Interviewer: Which surface of lysozyme does this minibinder cover, given these sequences?

Target: MDIDKLREQLEIDEGVKYEIYKDHLGYPTCGIGHLILESDPEHGEPVGTAVSEERVKELFDKDCQVMIDECKILYPDFDNLPEEVQQIIANMMFNMGRPRLSKFKGMKAGVDSQDWQKAADEMVDSGWYRQVTNRAQRLVDRMRTVGIV

Starting binder: MKKSLKEIYDEADDRYYEENPDEDPEFMSDEALEAIMERVVREAPDATDDELLQVFAPAFRLYRQKNYQ

Predicted starting complex, target first:
Amino acid sequence: MDIDKLREQLEIDEGVKYEIYKDHLGYPTCGIGHLILESDPEHGEPVGTAVSEERVKELFDKDCQVMIDECKILYPDFDNLPEEVQQIIANMMFNMGRPRLSKFKGMKAGVDSQDWQKAADEMVDSGWYRQVTNRAQRLVDRMRTVGIV
Amino acid sequence: MKKSLKEIYDEADDRYYEENPDEDPEFMSDEALEAIMERVVREAPDATDDELLQVFAPAFRLYRQKNYQ
Repeated sequence: MDIDKLREQLEIDEGVKYEIYKDHLGYPTCGIGHLILESDPEHGEPVGTAVSEERVKELFDKDCQVMIDECKILYPDFDNLPEEVQQIIANMMFNMGRPRLSKFKGMKAGVDSQDWQKAADEMVDSGWYRQVTNRAQRLVDRMRTVGIV
Repeated sequence: MKKSLKEIYDEADDRYYEENPDEDPEFMSDEALEAIMERVVREAPDATDDELLQVFAPAFRLYRQKNYQ
């Protein structure tokens, strides 16, 4: 899958900040929704400390590898799915995590049967769609275009 | 047999929705996130803070985005 394409889309969907900030739960965060770990050199640095574009990309590449590994748990044939389907699943995984995404059994049935319209319909028929409707609609629109043309 | 952190998280999530059948499992409420996190921390006493943050990171992204809607 094209990691640069995923990163560019997630910068839009999640936002990106080139500084340390606190999320609404009070956890130090930077880049593309990266929670600062005790093992990160940014740990303990004050809010507003600059984080370079290069460092943000480095953090995303690490977080992305974890997310891809989680995608392969739910979709063992993930690498064989169409690129656009990989992009959609990865975006959702980054947004909600494996336990939440594992509840989307109808979507998985659609993906497993290569019925992209069924997958899209099941994505719409979810609490997640109502929770983050604008982002979800963008992903639904992309899923409906898989296999067209 | 010792369960992995991922297994503990998956089981805590499943248990929450078994105990709260009226809640939508494809939606993350404040109550669900708090309850699931509390159970995971209690049942994974050997997990480091970094390990816990890594498994909860997506849930925090979803919850944060809900509030910016």

Designer: A broad face mixing greasy patches with charged residues. The binder's first helix lies by target P99 and K103, a loop runs past target S126 to Q131, and the third helix stretches from target L37 to R135. The structures are computed, and every verdict on binding comes from prediction, with nothing measured. Each variant is built on the best design so far and compared with it.

Interviewer: Binder N67, in the third helix, only grazes target H24. Is complex formation predicted to be favoured or disfavoured by N67H?

Designer: Favoured, so it is carried forward. H67 still only grazes that histidine, but binder Y68 now rests against it, while binder L62 leaves target Q131. The benefit may be indirect.

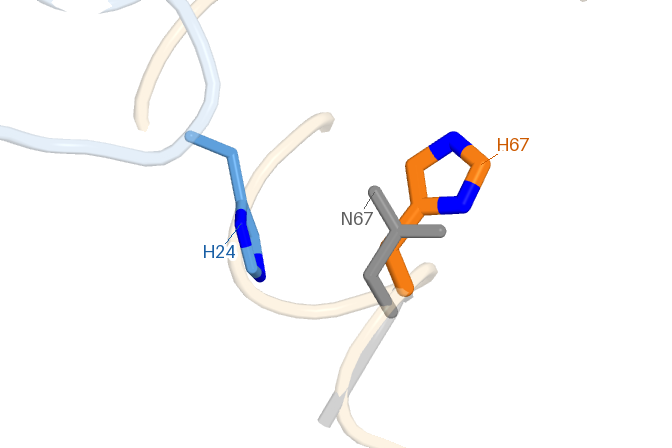
N67H beside target H24, with the old side chain gray, the new one orange and target residues blue. Dashes in these pictures mark polar contacts in a single prediction; only those that persist from model to model count as bonds in the text.

Interviewer: Binder M37, in the second helix, has no stable target contact. Does M37K tend to improve or spoil predicted binding?

Designer: It tends to spoil it, so methionine stays. The lysine brushes target Y27, and contacts elsewhere disappear, including the backbone hydrogen bond between binder E26 and target W128. Methionine may help support the binder's shape.

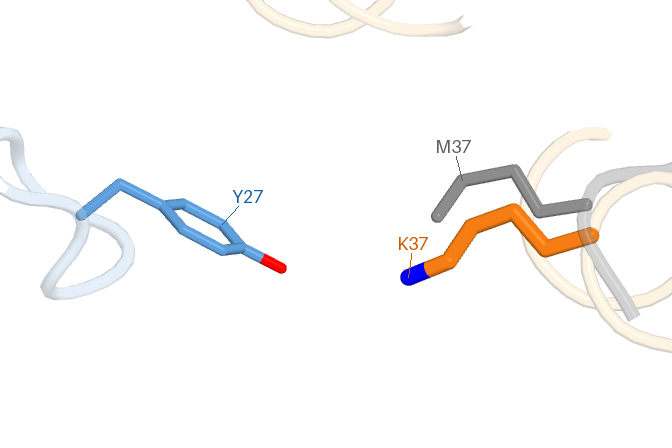
M37K with target Y27.

Interviewer: Binder P25 touches target R100 and K103, binder L62 packs against target N95 and M96, with a backbone bond to N95, and binder Y63 covers target H24 and L25. How does predicted binding shift, if at all, with P25W+L62Y+Y63L?

Designer: Sharply downward, and none is kept. W25 and Y62 reach more of the target, but the backbone bond to N95 goes, L63 hardly meets H24, and binder D24 loses its salt bridge to target R130. The larger rings may disturb the fit, though no single replacement can be blamed.

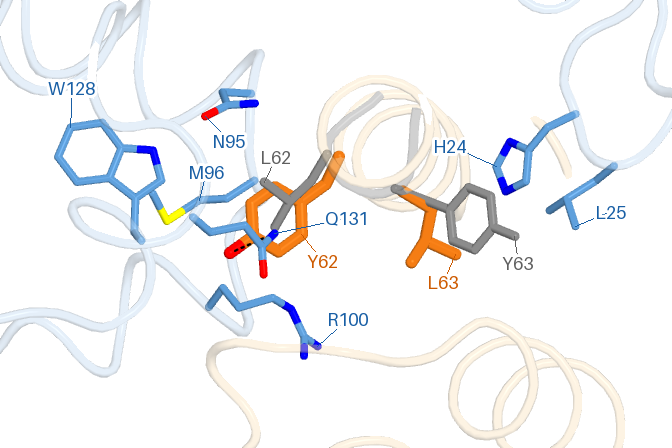
L62Y+Y63L among target H24, L25, N95, M96 and Q131.

Interviewer: Binder D10 pairs with target R98, binder I36 skims target R100, binder D50 contacts target L37, E38 and S39, and binder L62 sits on target N95 and M96. Does D10A+I36Y+D50Y+L62I weaken or strengthen modelled binding?

Designer: It weakens it greatly, and the set is dropped. No reliable placement emerges, so the new contacts are unknown. Removing polar anchors while reshaping packed side chains may be too much at once.

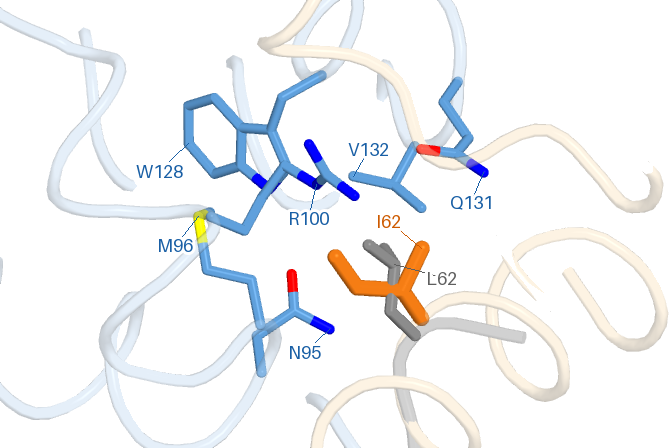
L62I near target N95, M96, Q131 and V132.

Interviewer: In the binder's loop, M28 lies against target R100 and bonds through its backbone to target Q131. Does M28L favour or disfavour the predicted complex?

Designer: Neither, so methionine remains for now. Leucine preserves both interactions, presumably because it is similarly greasy and the hydrogen bond needs only the backbone.

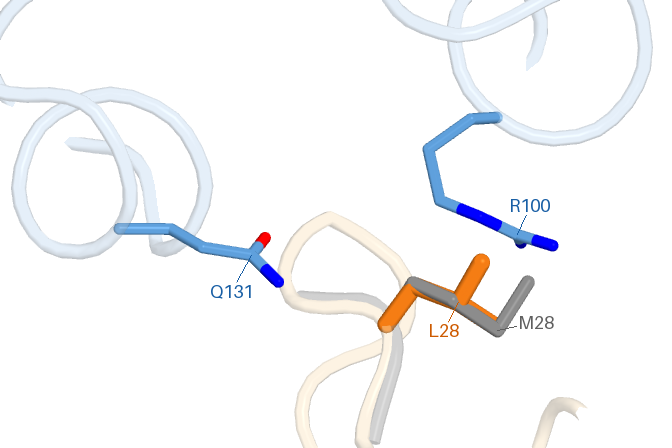
M28L with target R100 and Q131.

Interviewer: Binder Q65, in the third helix, hydrogen-bonds to target N95, R135 and the D13 backbone, and touches target V132. Is Q65K expected to improve binding or spoil it?

Designer: To spoil it badly, so it is discarded. The binder has no dependable docked position. Lysine would bring positive charge near R135 and cannot accept hydrogen bonds as glutamine does, which may explain the loss.

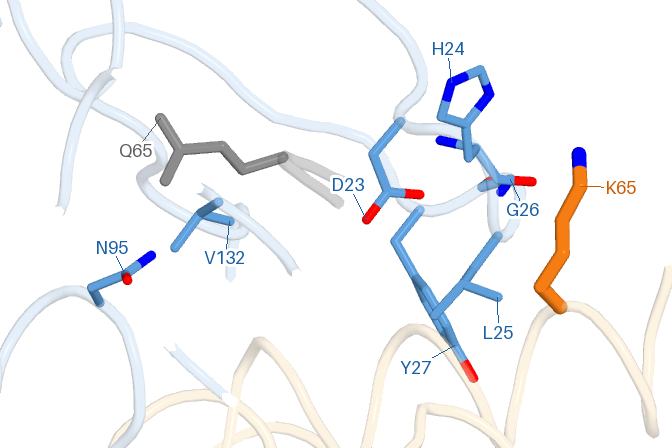
Q65K laid onto the earlier design's pose, with target H24, N95 and V132 among the residues drawn.

Interviewer: Binder E7 has no lasting target contact, binder D49 sits near the like-charged target E38, and binder M28 and Q65 are as just described. Which way does computed binding move with E7Q+M28L+D49N+Q65E?

Designer: Upward, and this becomes the best design so far. E65 forms a salt bridge with target R135 and keeps the bond to target N95, despite lying near the acidic target E14. N49 trades repulsion for a hydrogen bond to E38. Q7 stays out of contact, and L28 still lies on target R100. Better charge matching is a plausible cause, but the credit cannot be divided.

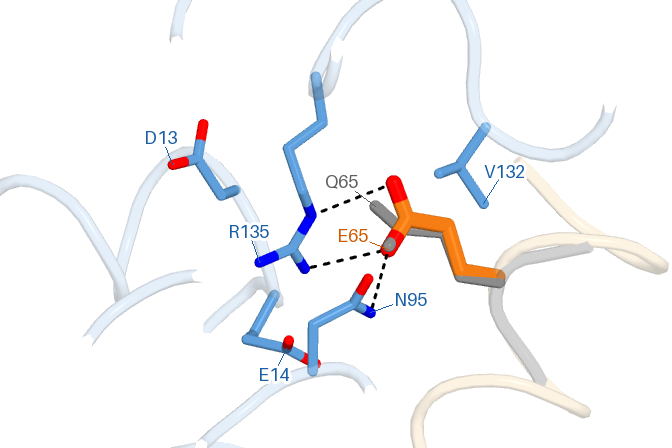
Q65E with target D13, E14, N95, V132 and R135.

Interviewer: Binder E26 lies against target K103, F104 and S126 and shares a backbone bond with target W128. Binder L28 touches target R100, and binder E65 holds target R135. Does E26Y+L28I+E65M weaken or strengthen predicted binding?

Designer: It weakens it severely, so all are set aside. Y26 spreads toward R100 and target Q131 without the backbone bond to W128. I28 stays on R100, while M65 keeps only target V132. A displaced loop and the missing salt bridge could both contribute.

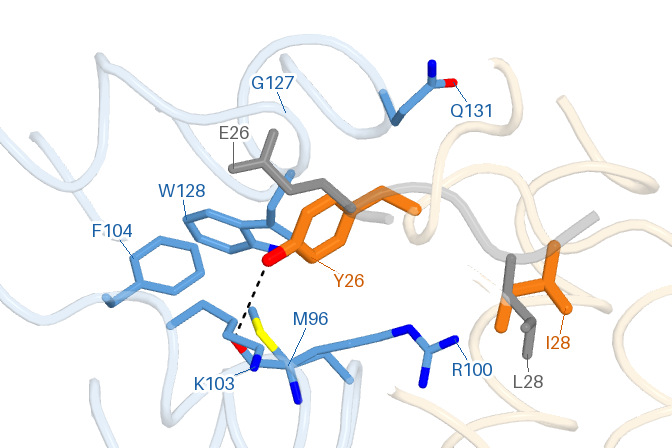
E26Y+L28I near target R100, F104, W128 and Q131, with the old binder laid onto the new pose.

Interviewer: Starting again from binder E26 and those same contacts, is the modelled complex favoured or disfavoured by E26T?

Designer: Favoured, and threonine is adopted. It retains the packing and the backbone bond to target W128, and adds a hydrogen bond to the backbone of target G127. A short polar side chain seems to suit this close approach.

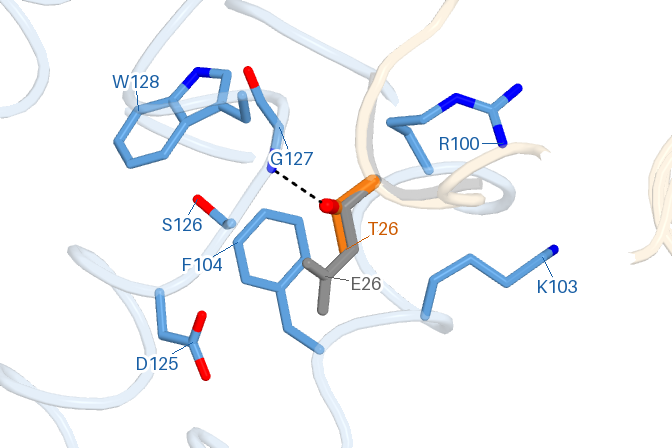
E26T with target K103, F104, S126, G127 and W128.

Interviewer: Binder F60, in the third helix, nestles against target L25, Y27 and L35. Does F60Y tend to help or harm predicted binding?

Designer: It tends to harm it, so phenylalanine stays. Tyrosine touches the same residues, so the contacts don't explain the drop. Its hydroxyl may be costly to bury in a greasy patch.

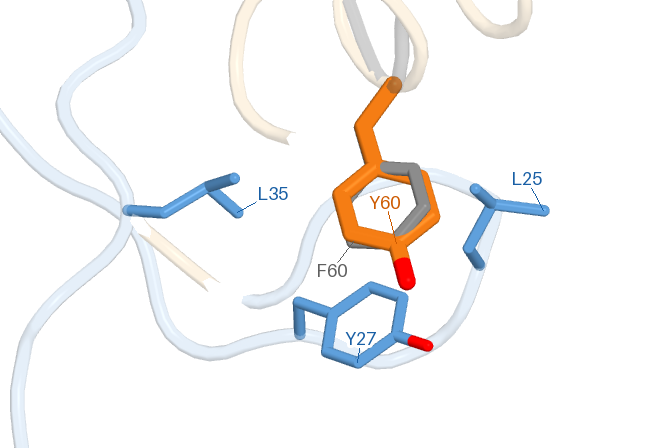
F60Y against target L25, Y27 and L35.

Interviewer: Binder R64 currently makes a salt bridge with target D23. How does computed binding shift, if at all, with R64G?

Designer: It doesn't appreciably shift, and arginine is retained. Glycine gives up the bridge and only brushes target H24, while binder Y63 settles against that histidine. The bridge appears dispensable, or its loss is offset.

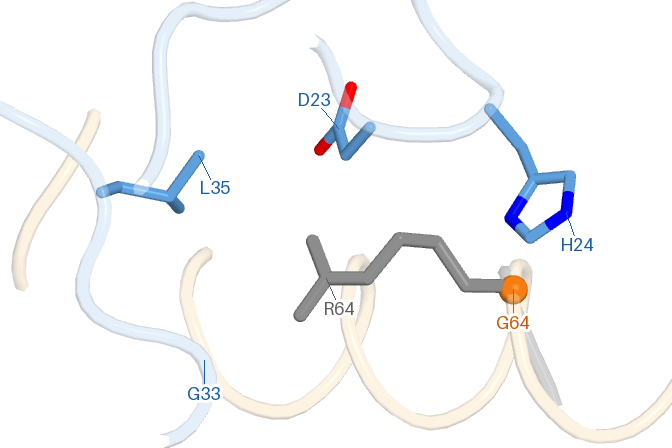
R64G near target D23, H24, G33 and L35.

Interviewer: The binder's first helix has salt bridges from K6 to target E70, from D10 to target R98, and from D13 to target R100 and K103. Binder D13 also touches target P99. Does K6A+D10L+D13N weaken or strengthen predicted binding?

Designer: It strengthens it, giving a new best design so far. Those bridges go and A6 barely reaches R98, but L10 packs against P99, N13 stays on P99, and both N13 and binder Y17 hydrogen-bond to R100. Exposed salt bridges often contribute little because water competes for the charges, so covering the proline may be worth more. The result belongs to the whole set.

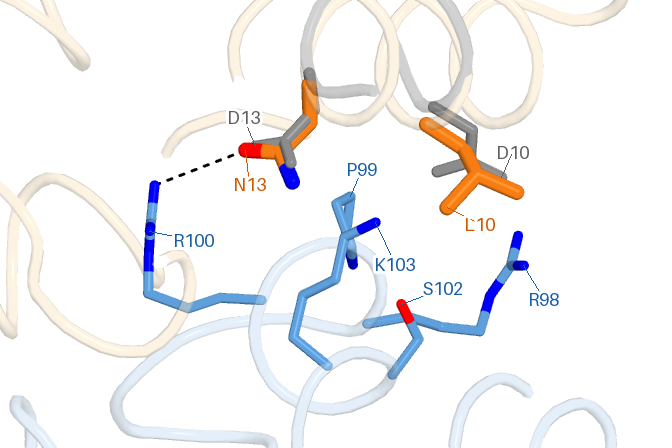
D10L+D13N beside target R98, P99, R100 and K103.

Interviewer: Binder M37 still lacks a steady partner on the target. In this updated design, does M37K favour or disfavour the predicted complex?

Designer: It disfavours it again and is not kept. Lysine skims target Y27 as before, but the earlier contact losses don't recur. The interface offers no clear explanation, leaving an effect on the binder's own packing as a possibility.

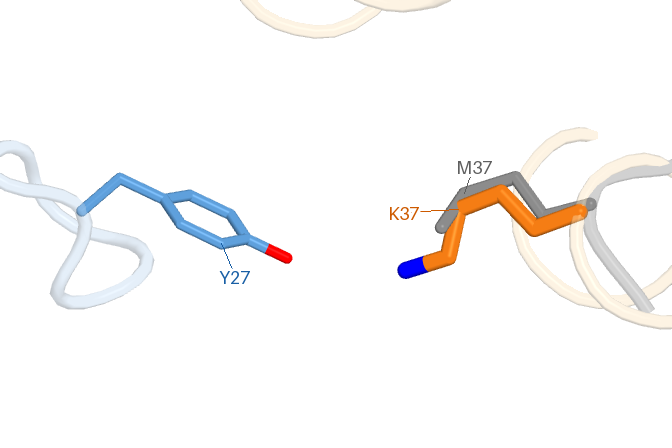
M37K near target Y27.

Interviewer: Binder E65 pairs with target R135, bonds to target N95, touches target V132 and lies near target E14. Is E65L expected to improve binding or spoil it?

Designer: To spoil it, so glutamate stays. Leucine lies against E14 and R135 but can form neither the salt bridge nor the hydrogen bond. Relieving the repulsion from E14 apparently does not compensate.

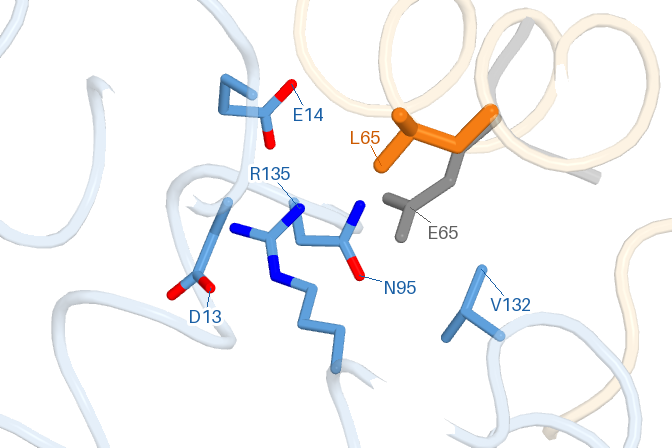
E65L among target E14, N95, V132 and R135.

Interviewer: Back to binder F60, on target L25, Y27 and L35. Where does modelled binding go with F60I?

Designer: Downward, and the replacement is rejected. Isoleucine no longer reaches L25, and binder L62 loses its backbone bond to target N95. Taken with the tyrosine result, this suggests the patch wants both the reach of a ring and a nonpolar tip.

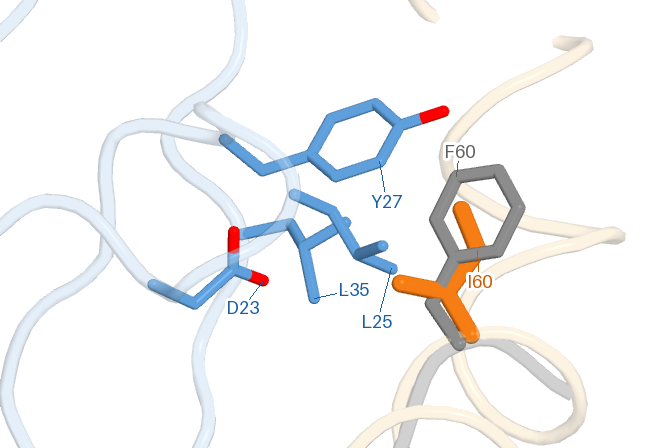
F60I with target D23, L25, Y27 and L35.

Interviewer: Binder A6 grazes target R98, binder L28 contacts target R100 and Q131, binder Q54 rests on target L37, and binder A57 just meets target L35. Does A6M+L28M+Q54I+A57E weaken or strengthen computed binding?

Designer: It weakens it greatly, and none is carried forward. M6 reaches target P99, while M28 and I54 keep the old partners. E57 packs against L35 and bonds to its backbone, but brings negative charge near target D63. That repulsion is a suspect, though an unproven one.

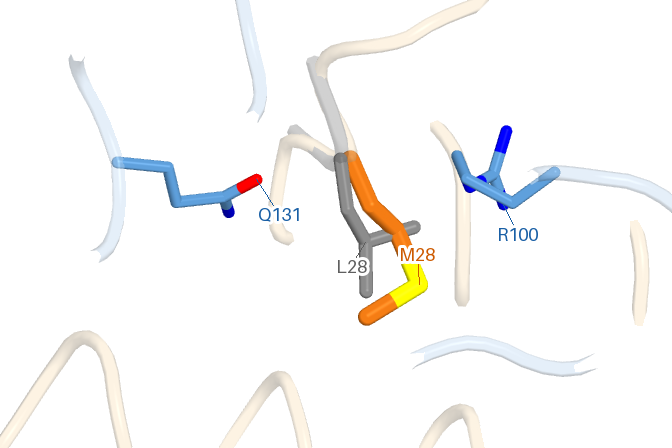
L28M beside target R100 and Q131.

Interviewer: Consider binder E65 again, held by target N95 and R135. Is complex formation predicted to be favoured or disfavoured by E65H?

Designer: Disfavoured, so glutamate remains. Histidine makes only glancing contact with target Q131 and V132, losing both polar links. Polarity alone seems insufficient here without suitable reach and charge.

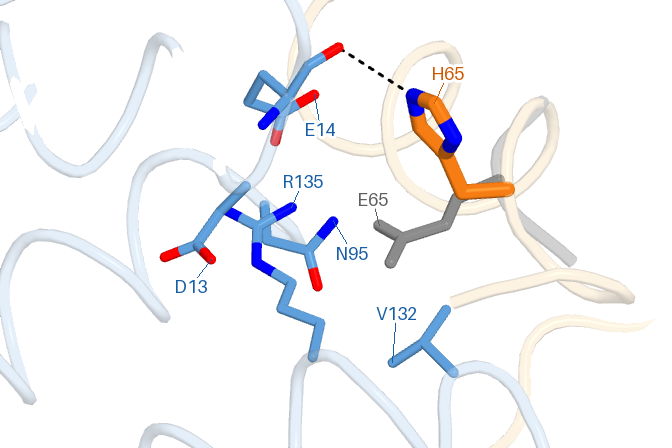
E65H with target E14, N95, V132 and R135.

Interviewer: Binder D30, in the second helix, has no settled target contact, binder Q54 touches target L37, and binder F60 covers target L25, Y27 and L35. Does D30E+Q54I+F60I tend to improve or spoil predicted binding?

Designer: It tends to spoil it, and the set is dropped. E30 stays out of contact and I54 adds target V66, but I60 again misses L25. F60I alone already lowers the prediction, so it could account for this result.

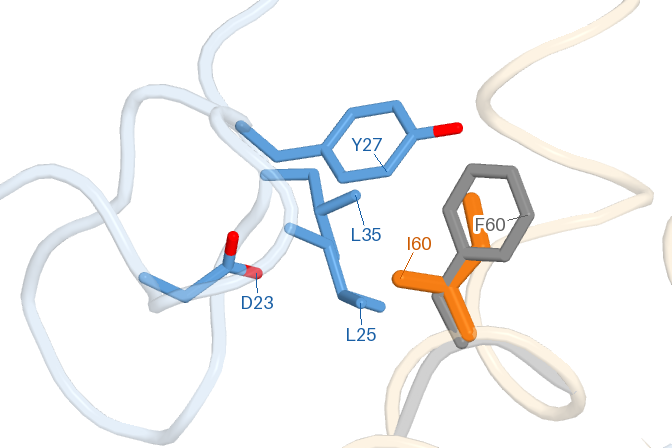
F60I near target L25, Y27 and L35.

Interviewer: Binder Y63 lies across target H24 and L25. How does expected binding shift, if at all, with Y63L?

Designer: It stays about level, and tyrosine is kept. Leucine only brushes H24 and target Q131, while binder L62 picks up target M96 and Q131, perhaps compensating. This hints that the earlier fall with P25W+L62Y+Y63L owes more to the other replacements, although the background differs.

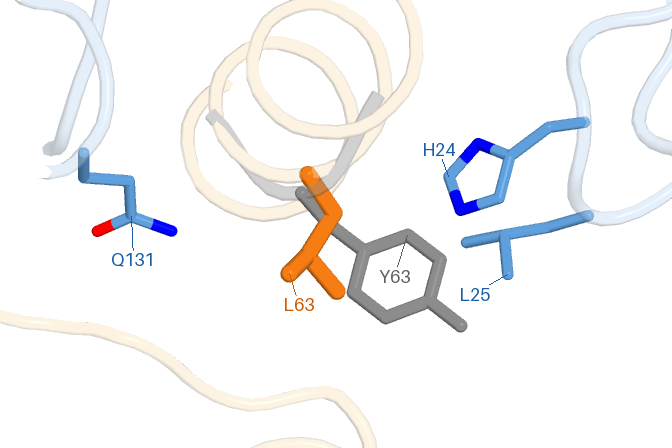
Y63L with target H24, L25 and Q131.

Interviewer: Which design is best overall?

Designer: The one carrying K6A+E7Q+D10L+D13N+E26T+M28L+D49N+Q65E+N67H. It is predicted to bind far better than the start, with a confidently modelled interface.

Its sequence is: MKKSLAQIYLEANDRYYEENPDEDPTFLSDEALEAIMERVVREAPDATNDELLQVFAPAFRLYREKHYQ

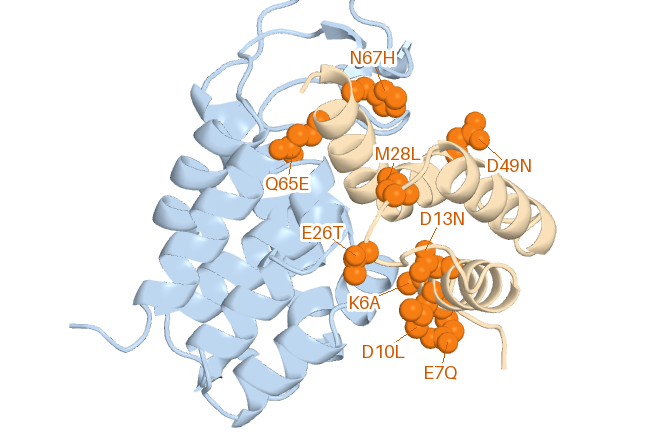
The whole final complex, with the target pale blue, the binder pale orange and side chains that differ from the start as orange spheres.

Interviewer: What does this target want from a binder?

Designer: In the third helix, the predictions favour phenylalanine at binder position 60, against target L25, Y27 and L35, and glutamate at 65, meeting target N95 and R135. Binder R61 and L62 lie between them, hydrogen-bonding to the target's backbone. Histidine is preferred to asparagine at binder position 67, and a small threonine to glutamate at 26, beside target G127 and W128.

As parts of larger sets, the predictions also favour binder L10 and N13 against target P99, and a neutral N49 beside target E38. Binder positions 28, 63 and 64 tolerate the single replacements tried.

They argue against lysine at binder positions 37 and 65, leucine or histidine at 65, and tyrosine or isoleucine at 60. More tentatively, they discourage bulky rings at binder positions 25, 26 and 62, and an acid at 57, near target D63.